Engineer: The target is [ribosomal protein bS18]-alanine N-acetyltransferase from unclassified Gammaproteobacteria: MRFIDLPFVMKNEKAAYSHPWSEGNFRTSLKANDSCQLLQLDGVTVGHGILSAGAGEAHVLNLCVHPDYQGQGLGKALLEHLIGEAKHRRARSLFLEVRASNHVAAALYAGLGFNEIGRRPGYYPLDGRRREDALVMGKELF

The starting nanobody, numbered sequentially along its chain, is: QVQLQESGGGLVQAGGSLRLSCAASGNISGLGNTGWYRQAPGKEREFVAAIFWTGWTKYADSVKGRFTISRDNAKNTVYLQMNSLKPEDTAVYYCATVFGRYWGQGTQVTVSS

Predicted starting complex, target first:
């Protein structure tokens, strides 16, 4: 990912999330040397992944596939690539958070060797005044 | 929605110190992955510091060695200790969770020369 890619990244981000990252969040990750990866089909950017790594650990900060391209194994492929990036950056553990209600994503992550290691009560907003827990999932990389 | 409330801003002379607080309302067990960001007039919002769920911390190069982020889980509060303040640190400071997806209202920090 480069700064010139950000218009396409923002289009996908806004389509996928109710609370999208700003362009400034992506610029911050690029300047911080986070692993900032594009998902492309035939030269078209349809998703992205952001990984931050240090102190022997890594976190998936953002994992996005445009809604029109979901359900085709692209999220799995993107996360497999980020797992490789975390290993290259010498992380021993990789962490992510997912909405407790997102059973499809949680099952995908479990199939890639992530385990539920914790729960964040009320981490995500829902409609109205309600809140939803996050599942904290981790994968050992050694 | 997460209701994040920043406090501790104010006017301070260059070389001085401030401590900002970010408190979460509404039964949030820990603040998860929390960051501090700032926005000066006419500039884009920029990253300052983050604390991850694991306790790992990150800092922008411009604040390394001067600022310290910390968390008190018992008080459900994240702090930003700002030492050796400079006029260029003048901004509205925001706390945010979920890697910058959910934001507080901000607190003004003004550093006079």
């Amino acid at each position: 990912m480069r700064f010139i890619d950000l218009p396409f990244v923002m289009k996908n981000e806004k389509a996928a999330y109710s609370h999208p990252w700003s362009e400034g969040n992506f610029r911050t990750s690029l300047k911080a040397n986070d692993s900032c990866q594009l998902l492309q089909l035939d030269g078209v950017t349809v998703g992205h992944g952001i990984l931050s790594a240090g102190a022997g650990e890594a976190h998936v900060l953002n994992l996005c596939v445009h809604p029109d391209y979901q359900g085709q194994g692209l999220g799995k492929a993107l996360l497999e690539h980020l797992i490789g990036e975390a290993k290259h950056r010498r992380a021993r553990s990789l962490f992510l958070e997912v909405r407790a209600s997102n059973h499809v994503a949680a099952a995908l992550y479990a199939g890639l060797g992530f385990n539920e290691i914790g729960r964040r009560p009320g981490y995500y907003p829902l409609d109205g005044r309600r809140r939803e827990d996050a599942l904290v999932m981790g994968k050992e990389l050694f | 929605q997460v209701q994040l409330q920043e406090s501790g801003g104010g006017l301070v002379q260059a070389g001085g110190s401030l401590r900002l607080s970010c408190a979460a309302s509404g039964n949030i067990s820990g603040l998860g992955n929390t960051g501090w960001y700032r926005q000066a007039p006419g500039k884009e919002r920029e990253f300052v510091a983050a604390i991850f769920w694991t306790g790992w911390t990150k800092y922008a190069d411009s604040v390394k060695g001067r600022f310290t982020i910390s968390r008190d889980n018992a008080k459900n509060t994240v702090y930003l200790q700002m030492n050796s303040l400079k006029p260029e640190d003048t901004a509205v400071y925001y706390c945010a969770t979920v890697f910058g997806r959910y934001w507080g209202q901000g607190t003004q920090v003004t550093v006079s020369s």

Analyst: Every structure and binding effect here is a computed estimate, presumably reasonable but not measured.

Engineer: The binder's Asn33, in CDR1, hydrogen-bonds to the target's Glu97 and Tyr123. Would Asn33Pro be a step backward?

Analyst: Yes, predicted binding worsens sharply, and no reliable pose emerges. Proline cannot supply those hydrogen bonds and may distort the loop.

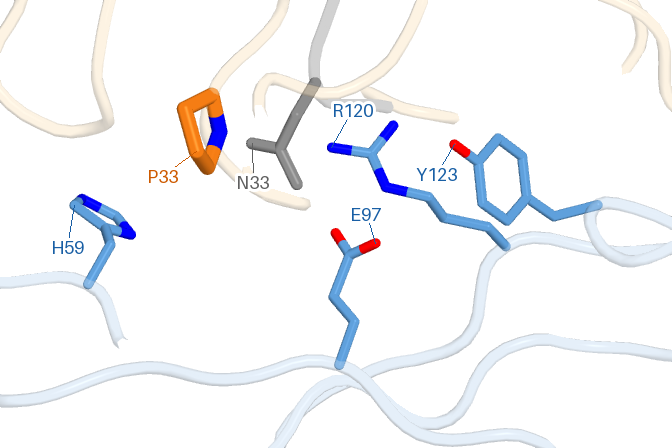
Asn33Pro near the target's His59, Glu97, Arg120 and Tyr123, with the old side chain gray, the new one orange and target residues blue. Only one of the repeated predictions is pictured each time, with dashes for its possible hydrogen bonds; the discussion ignores those that don't recur across predictions.

Engineer: Arg101, in CDR3, forms a salt bridge with the target's Glu13, rests against Tyr17 and Trp21, and hydrogen-bonds to Asn62 and the His19 backbone. Suppose Arg101Ser were introduced. What would happen?

Analyst: Binding is expected to weaken. Serine keeps no lasting contact with the target, probably lacking both the reach and the charge.

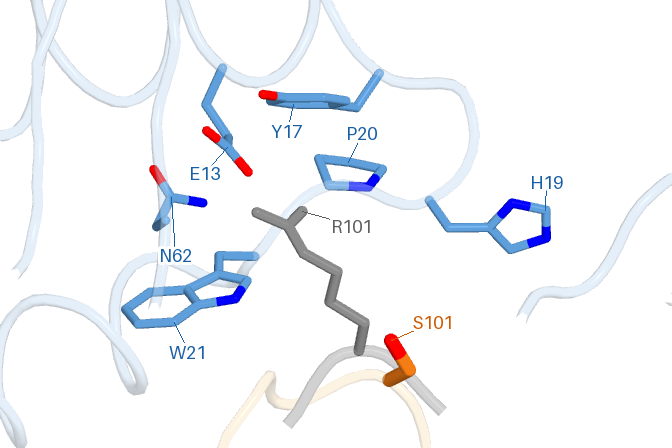
Arg101Ser with the target's Glu13, Tyr17, His19, Trp21 and Asn62.

Engineer: Trp56, in CDR2, lies across the target's Ser52 to Ala55, plus Glu57 and His59. Is binding preserved with Trp56Leu?

Analyst: No, it's predicted to fall. Leucine touches only Glu57, which suggests that this patch of mostly small residues needs a broad ring to cover it.

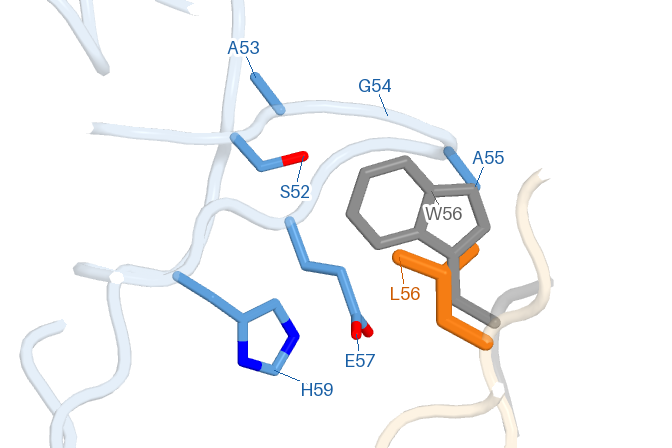
Trp56Leu with the target's Ser52 to Ala55, Glu57 and His59.

Engineer: I was wondering whether Arg101Tyr, replacing the arginine that pairs with the target's Glu13, makes a weaker binder.

Analyst: Yes, weaker in the prediction. Tyrosine keeps the hydrogen bond to the His19 backbone and leans on His19, Tyr124 and Pro125, but the salt bridge is gone. Bulk apparently cannot replace the charge.

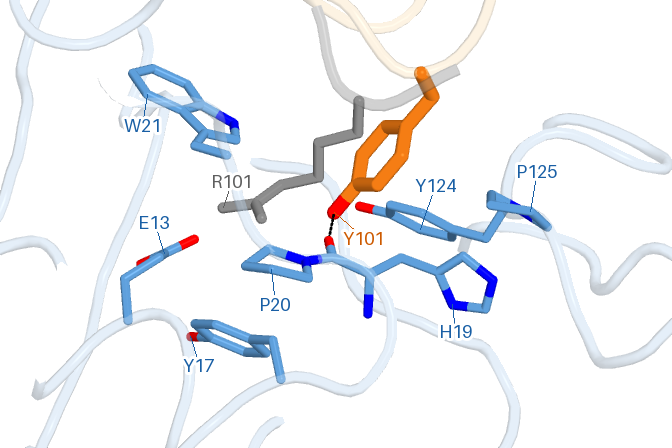
Arg101Tyr with the target's Glu13, His19, Trp21, Tyr124 and Pro125.

Engineer: Would Arg101Asn, at that same spot by the target's Glu13 and Trp21, be a step backward?

Analyst: Yes, a large predicted one, with no dependable pose. Asparagine is short and neutral, though that doesn't explain why it fares worse than serine.

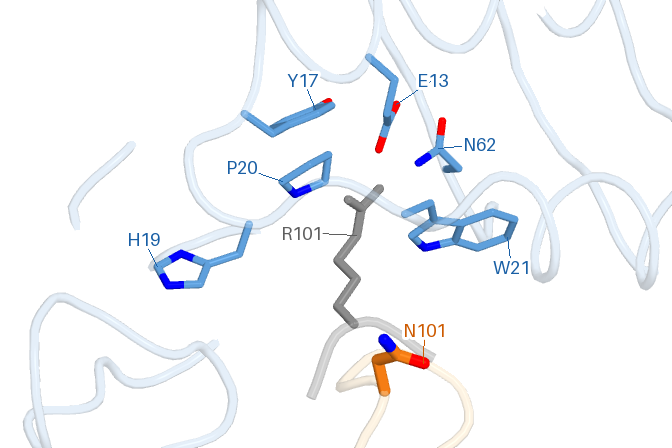
Arg101Asn with the target's Glu13, Tyr17, His19, Trp21 and Asn62.

Engineer: Phe99, in CDR3, touches the target's Leu61 and makes a backbone hydrogen bond to Trp21. Suppose we introduce Phe99Asp?

Analyst: Predicted binding improves, and this mutant becomes the baseline. Aspartate keeps the backbone bond, nestles against Tyr123 and hydrogen-bonds to it. In the binder's framework, Tyr37 gains contact with the target's Thr28 and Glu44 forms a salt bridge with Arg27, while Asn33 loses its bond to Tyr123. A polar partner may suit that tyrosine, though the wider rearrangement could also contribute.

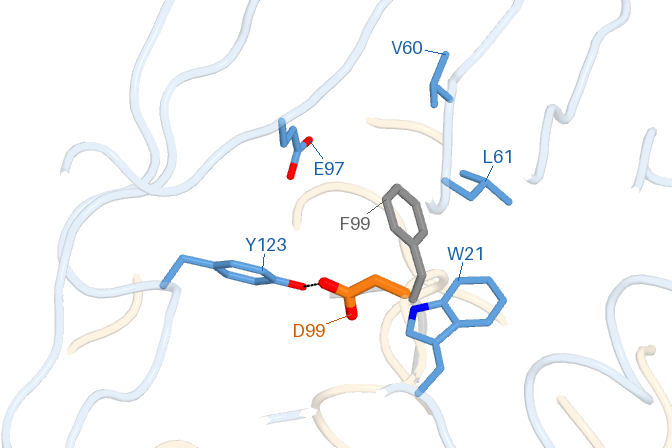
Phe99Asp with the target's Trp21, Leu61, Glu97 and Tyr123.

Engineer: Phe52, in CDR2, now rests on the target's His59. Is binding preserved with Phe52Leu?

Analyst: No, it's greatly reduced in the prediction, and no convincing pose remains. The histidine probably favors a flat aromatic partner over a branched one.

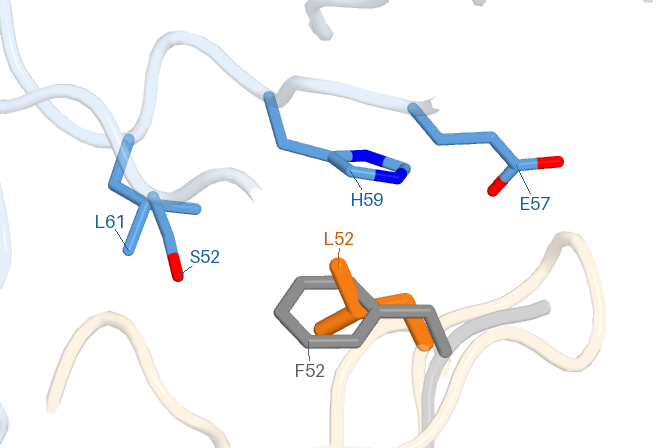
Phe52Leu with the target's Ser52, Glu57, His59 and Leu61.

Engineer: Nearby, Thr54 hydrogen-bonds to the target's Glu57 and sits against it and Phe95. Does Thr54Ile make a weaker binder?

Analyst: Yes, much weaker as modelled, with no trustworthy pose. Isoleucine is similarly branched but larger and has no hydroxyl, so it likely crowds Glu57 or leaves it without a partner.

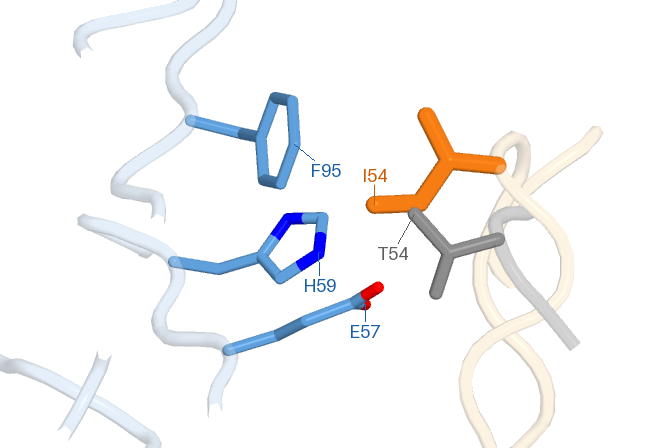
Thr54Ile with the target's Glu57, His59 and Phe95.

Engineer: Gly100, in CDR3, only grazes the target's Asn25. Would Gly100Asn be a step backward?

Analyst: No, a predicted step forward, so the baseline now carries both Phe99Asp and Gly100Asn. Asparagine settles against Trp21 and Asn25, plausibly filling space that glycine leaves empty. The gain comes even though the binder's Asp99 now lies near the target's Glu97, another negative charge.

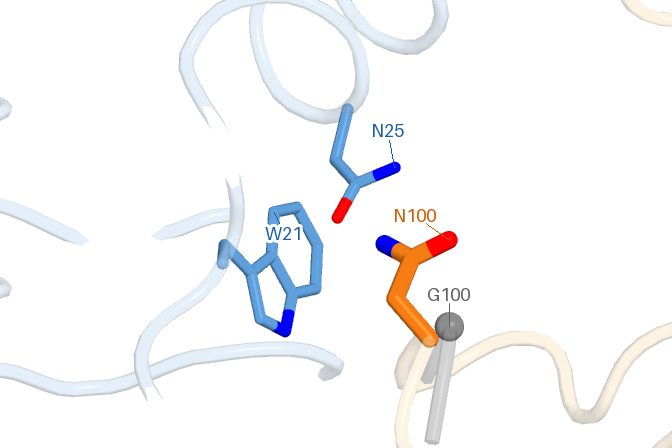
Gly100Asn with the target's Trp21 and Asn25.

Engineer: Lys58, at the end of CDR2, forms a salt bridge with the target's Asp34 and hydrogen-bonds to Ser52. What would Lys58Tyr do?

Analyst: It would probably weaken binding severely, and the prediction finds no secure pose. Tyrosine cannot complement the charge on Asp34, and its rigid ring may fit poorly.

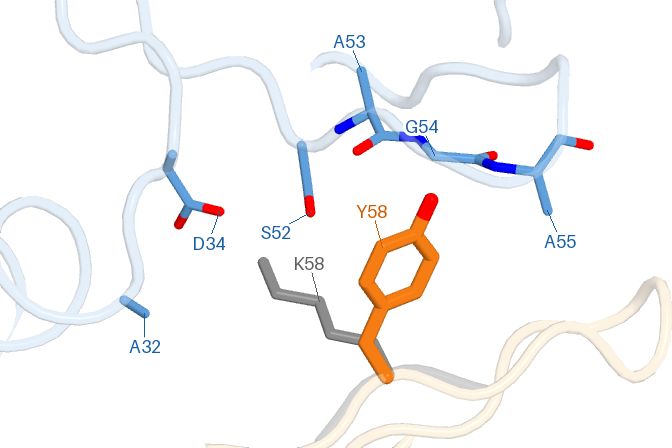
Lys58Tyr laid onto the baseline's pose, with the target's Ala32, Asp34 and Ser52 to Ala55.

Engineer: Leu31, in CDR1, just brushes the target's Tyr123. Is binding preserved with Leu31Met?

Analyst: Yes, essentially preserved in the prediction, and the baseline stays. Methionine makes no consistent contact, but there seems to be little to lose here.

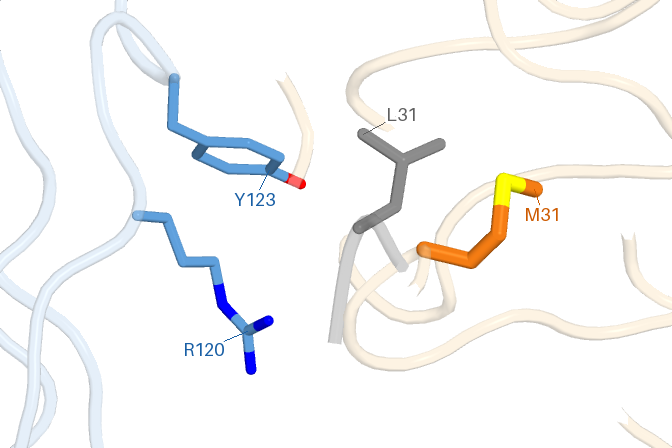
Leu31Met with the target's Arg120 and Tyr123.

Engineer: I was wondering whether Leu31Tyr, at that same glancing contact with the target's Tyr123, makes a weaker binder.

Analyst: Not weaker, just equivalent as computed, so it isn't kept. The new ring does lie against Tyr123, but contact at this apparently peripheral position adds little.

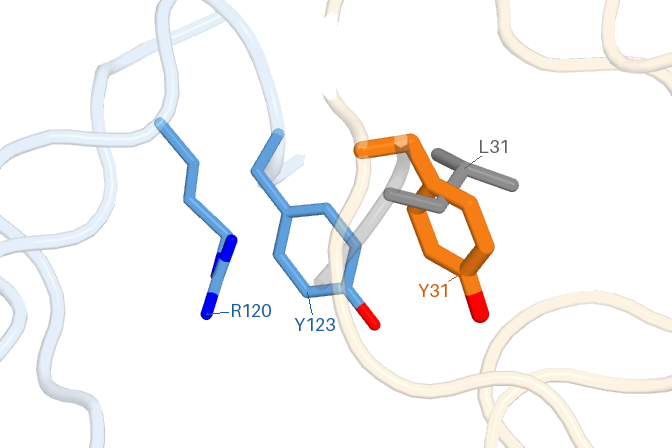
Leu31Tyr with the target's Arg120 and Tyr123.

Engineer: Would Phe52Ser, changing the residue that rests on the target's His59, be a step backward?

Analyst: Yes, predicted binding drops steeply and the pose becomes uncertain. Like leucine, serine presumably fails to give His59 an aromatic face.

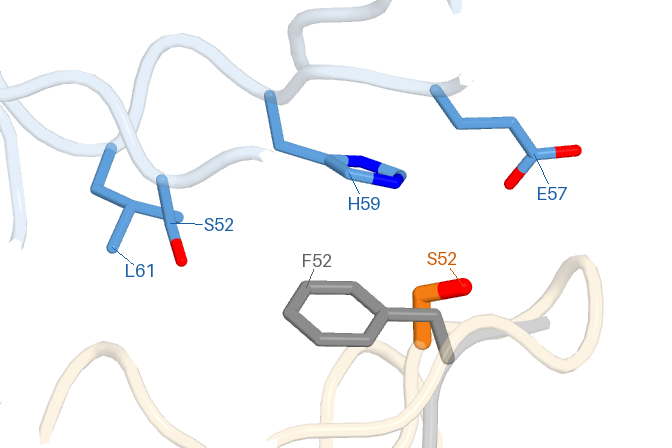
Phe52Ser with the target's Ser52, Glu57, His59 and Leu61.

Engineer: In this baseline, Asn33 only skims the target's His59, Glu97 and Arg120. Suppose Asn33Leu were introduced?

Analyst: Binding is expected to weaken greatly. Leucine touches His59, but the binder's Trp53 and Thr54 lose contact with the target's Phe95, and Trp56 with Ser52, while some new contacts form. Taken with proline, this suggests that the charged surroundings favor a small polar residue, even one making little direct contact.

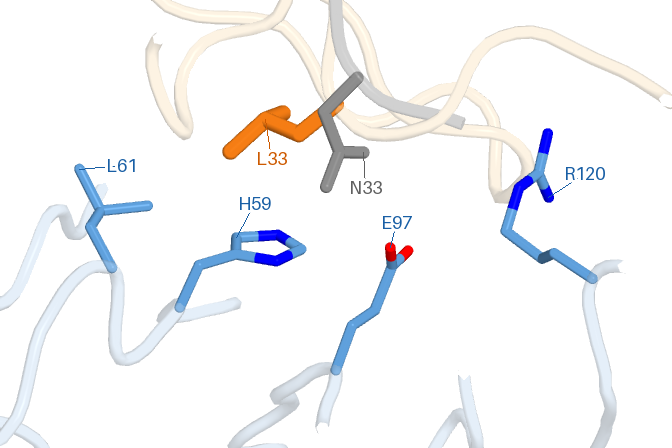
Asn33Leu with the target's His59, Leu61, Glu97 and Arg120.

Engineer: Arg101 now lies along the target's Tyr123, Tyr124 and Pro125, close to its like-charged Arg99. Is binding preserved with Arg101Lys?

Analyst: Yes, the prediction is about level, and the baseline keeps arginine. Lysine touches only Tyr124. A long, positive side chain may be what counts, although the neutral replacements belong to a baseline with different contacts, and the present ones don't explain a need for charge.

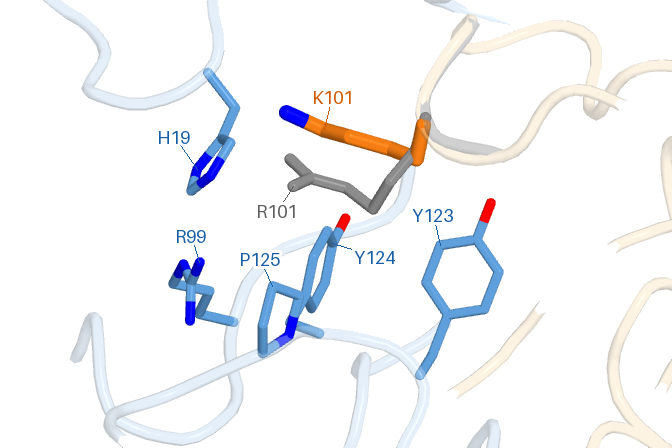
Arg101Lys with the target's His19, Arg99, Tyr123, Tyr124 and Pro125.

Engineer: Does Phe52Tyr, altering the ring against the target's His59, make a weaker binder?

Analyst: No, it's predicted to be equivalent, so phenylalanine stays. Tyrosine holds the His59 contact and adds a hydrogen bond to the target's Ser52, with no clear benefit. Alongside leucine and serine, this points to the ring as the important feature.

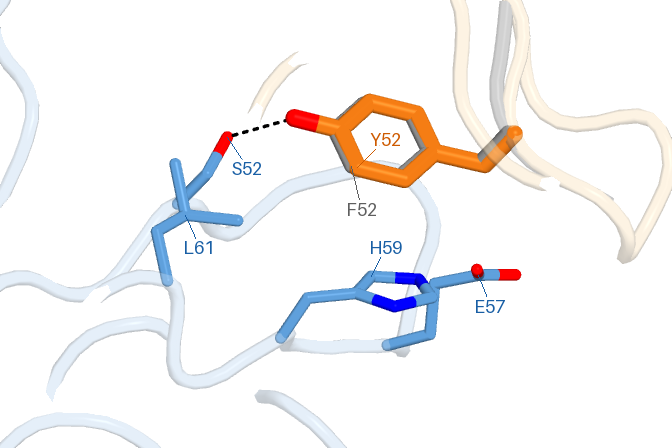
Phe52Tyr with the target's Ser52, Glu57, His59 and Leu61.

Engineer: Which design comes out best?

Analyst: The one carrying Phe99Asp and Gly100Asn, which is predicted to bind far better than the start, with a confidently modelled interface: QVQLQESGGGLVQAGGSLRLSCAASGNISGLGNTGWYRQAPGKEREFVAAIFWTGWTKYADSVKGRFTISRDNAKNTVYLQMNSLKPEDTAVYYCATVDNRYWGQGTQVTVSS

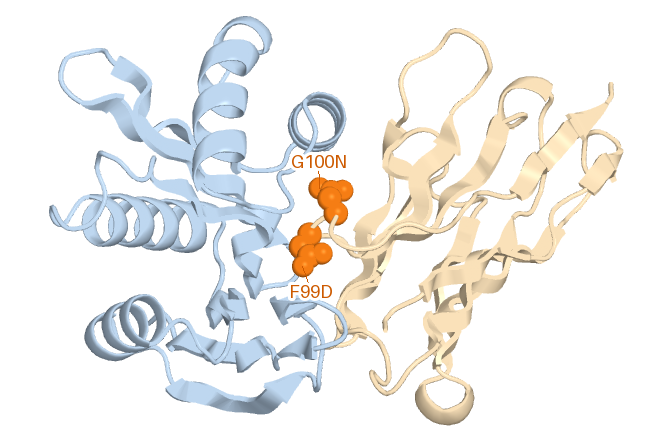
The whole final complex, with the target pale blue, the binder pale orange and side chains that differ from the start as orange spheres.

Engineer: What does this target want from a binder?

Analyst: In CDR2, the predictions favor an aromatic ring at 52 against the target's His59, threonine's hydroxyl at 54 for Glu57, broad tryptophan at 56 over Ser52 to Ala55, and positive lysine at 58 for Asp34.

In CDR3, they favor aspartate at 99 to bond with the target's Tyr123, asparagine at 100 against Trp21 and Asn25, and arginine or lysine at 101. In CDR1, small polar asparagine is preferred at 33, while 31 tolerates leucine, methionine or tyrosine. The binder's Tyr37, Glu44 and Phe47 also meet the target's helix spanning Arg27 to Ala32, though no mutant tests them.

The predictions argue against removing the ring at 52, shrinking 56, putting nonpolar residues at 33 or 54, and giving up the positive charge at 58 or 101.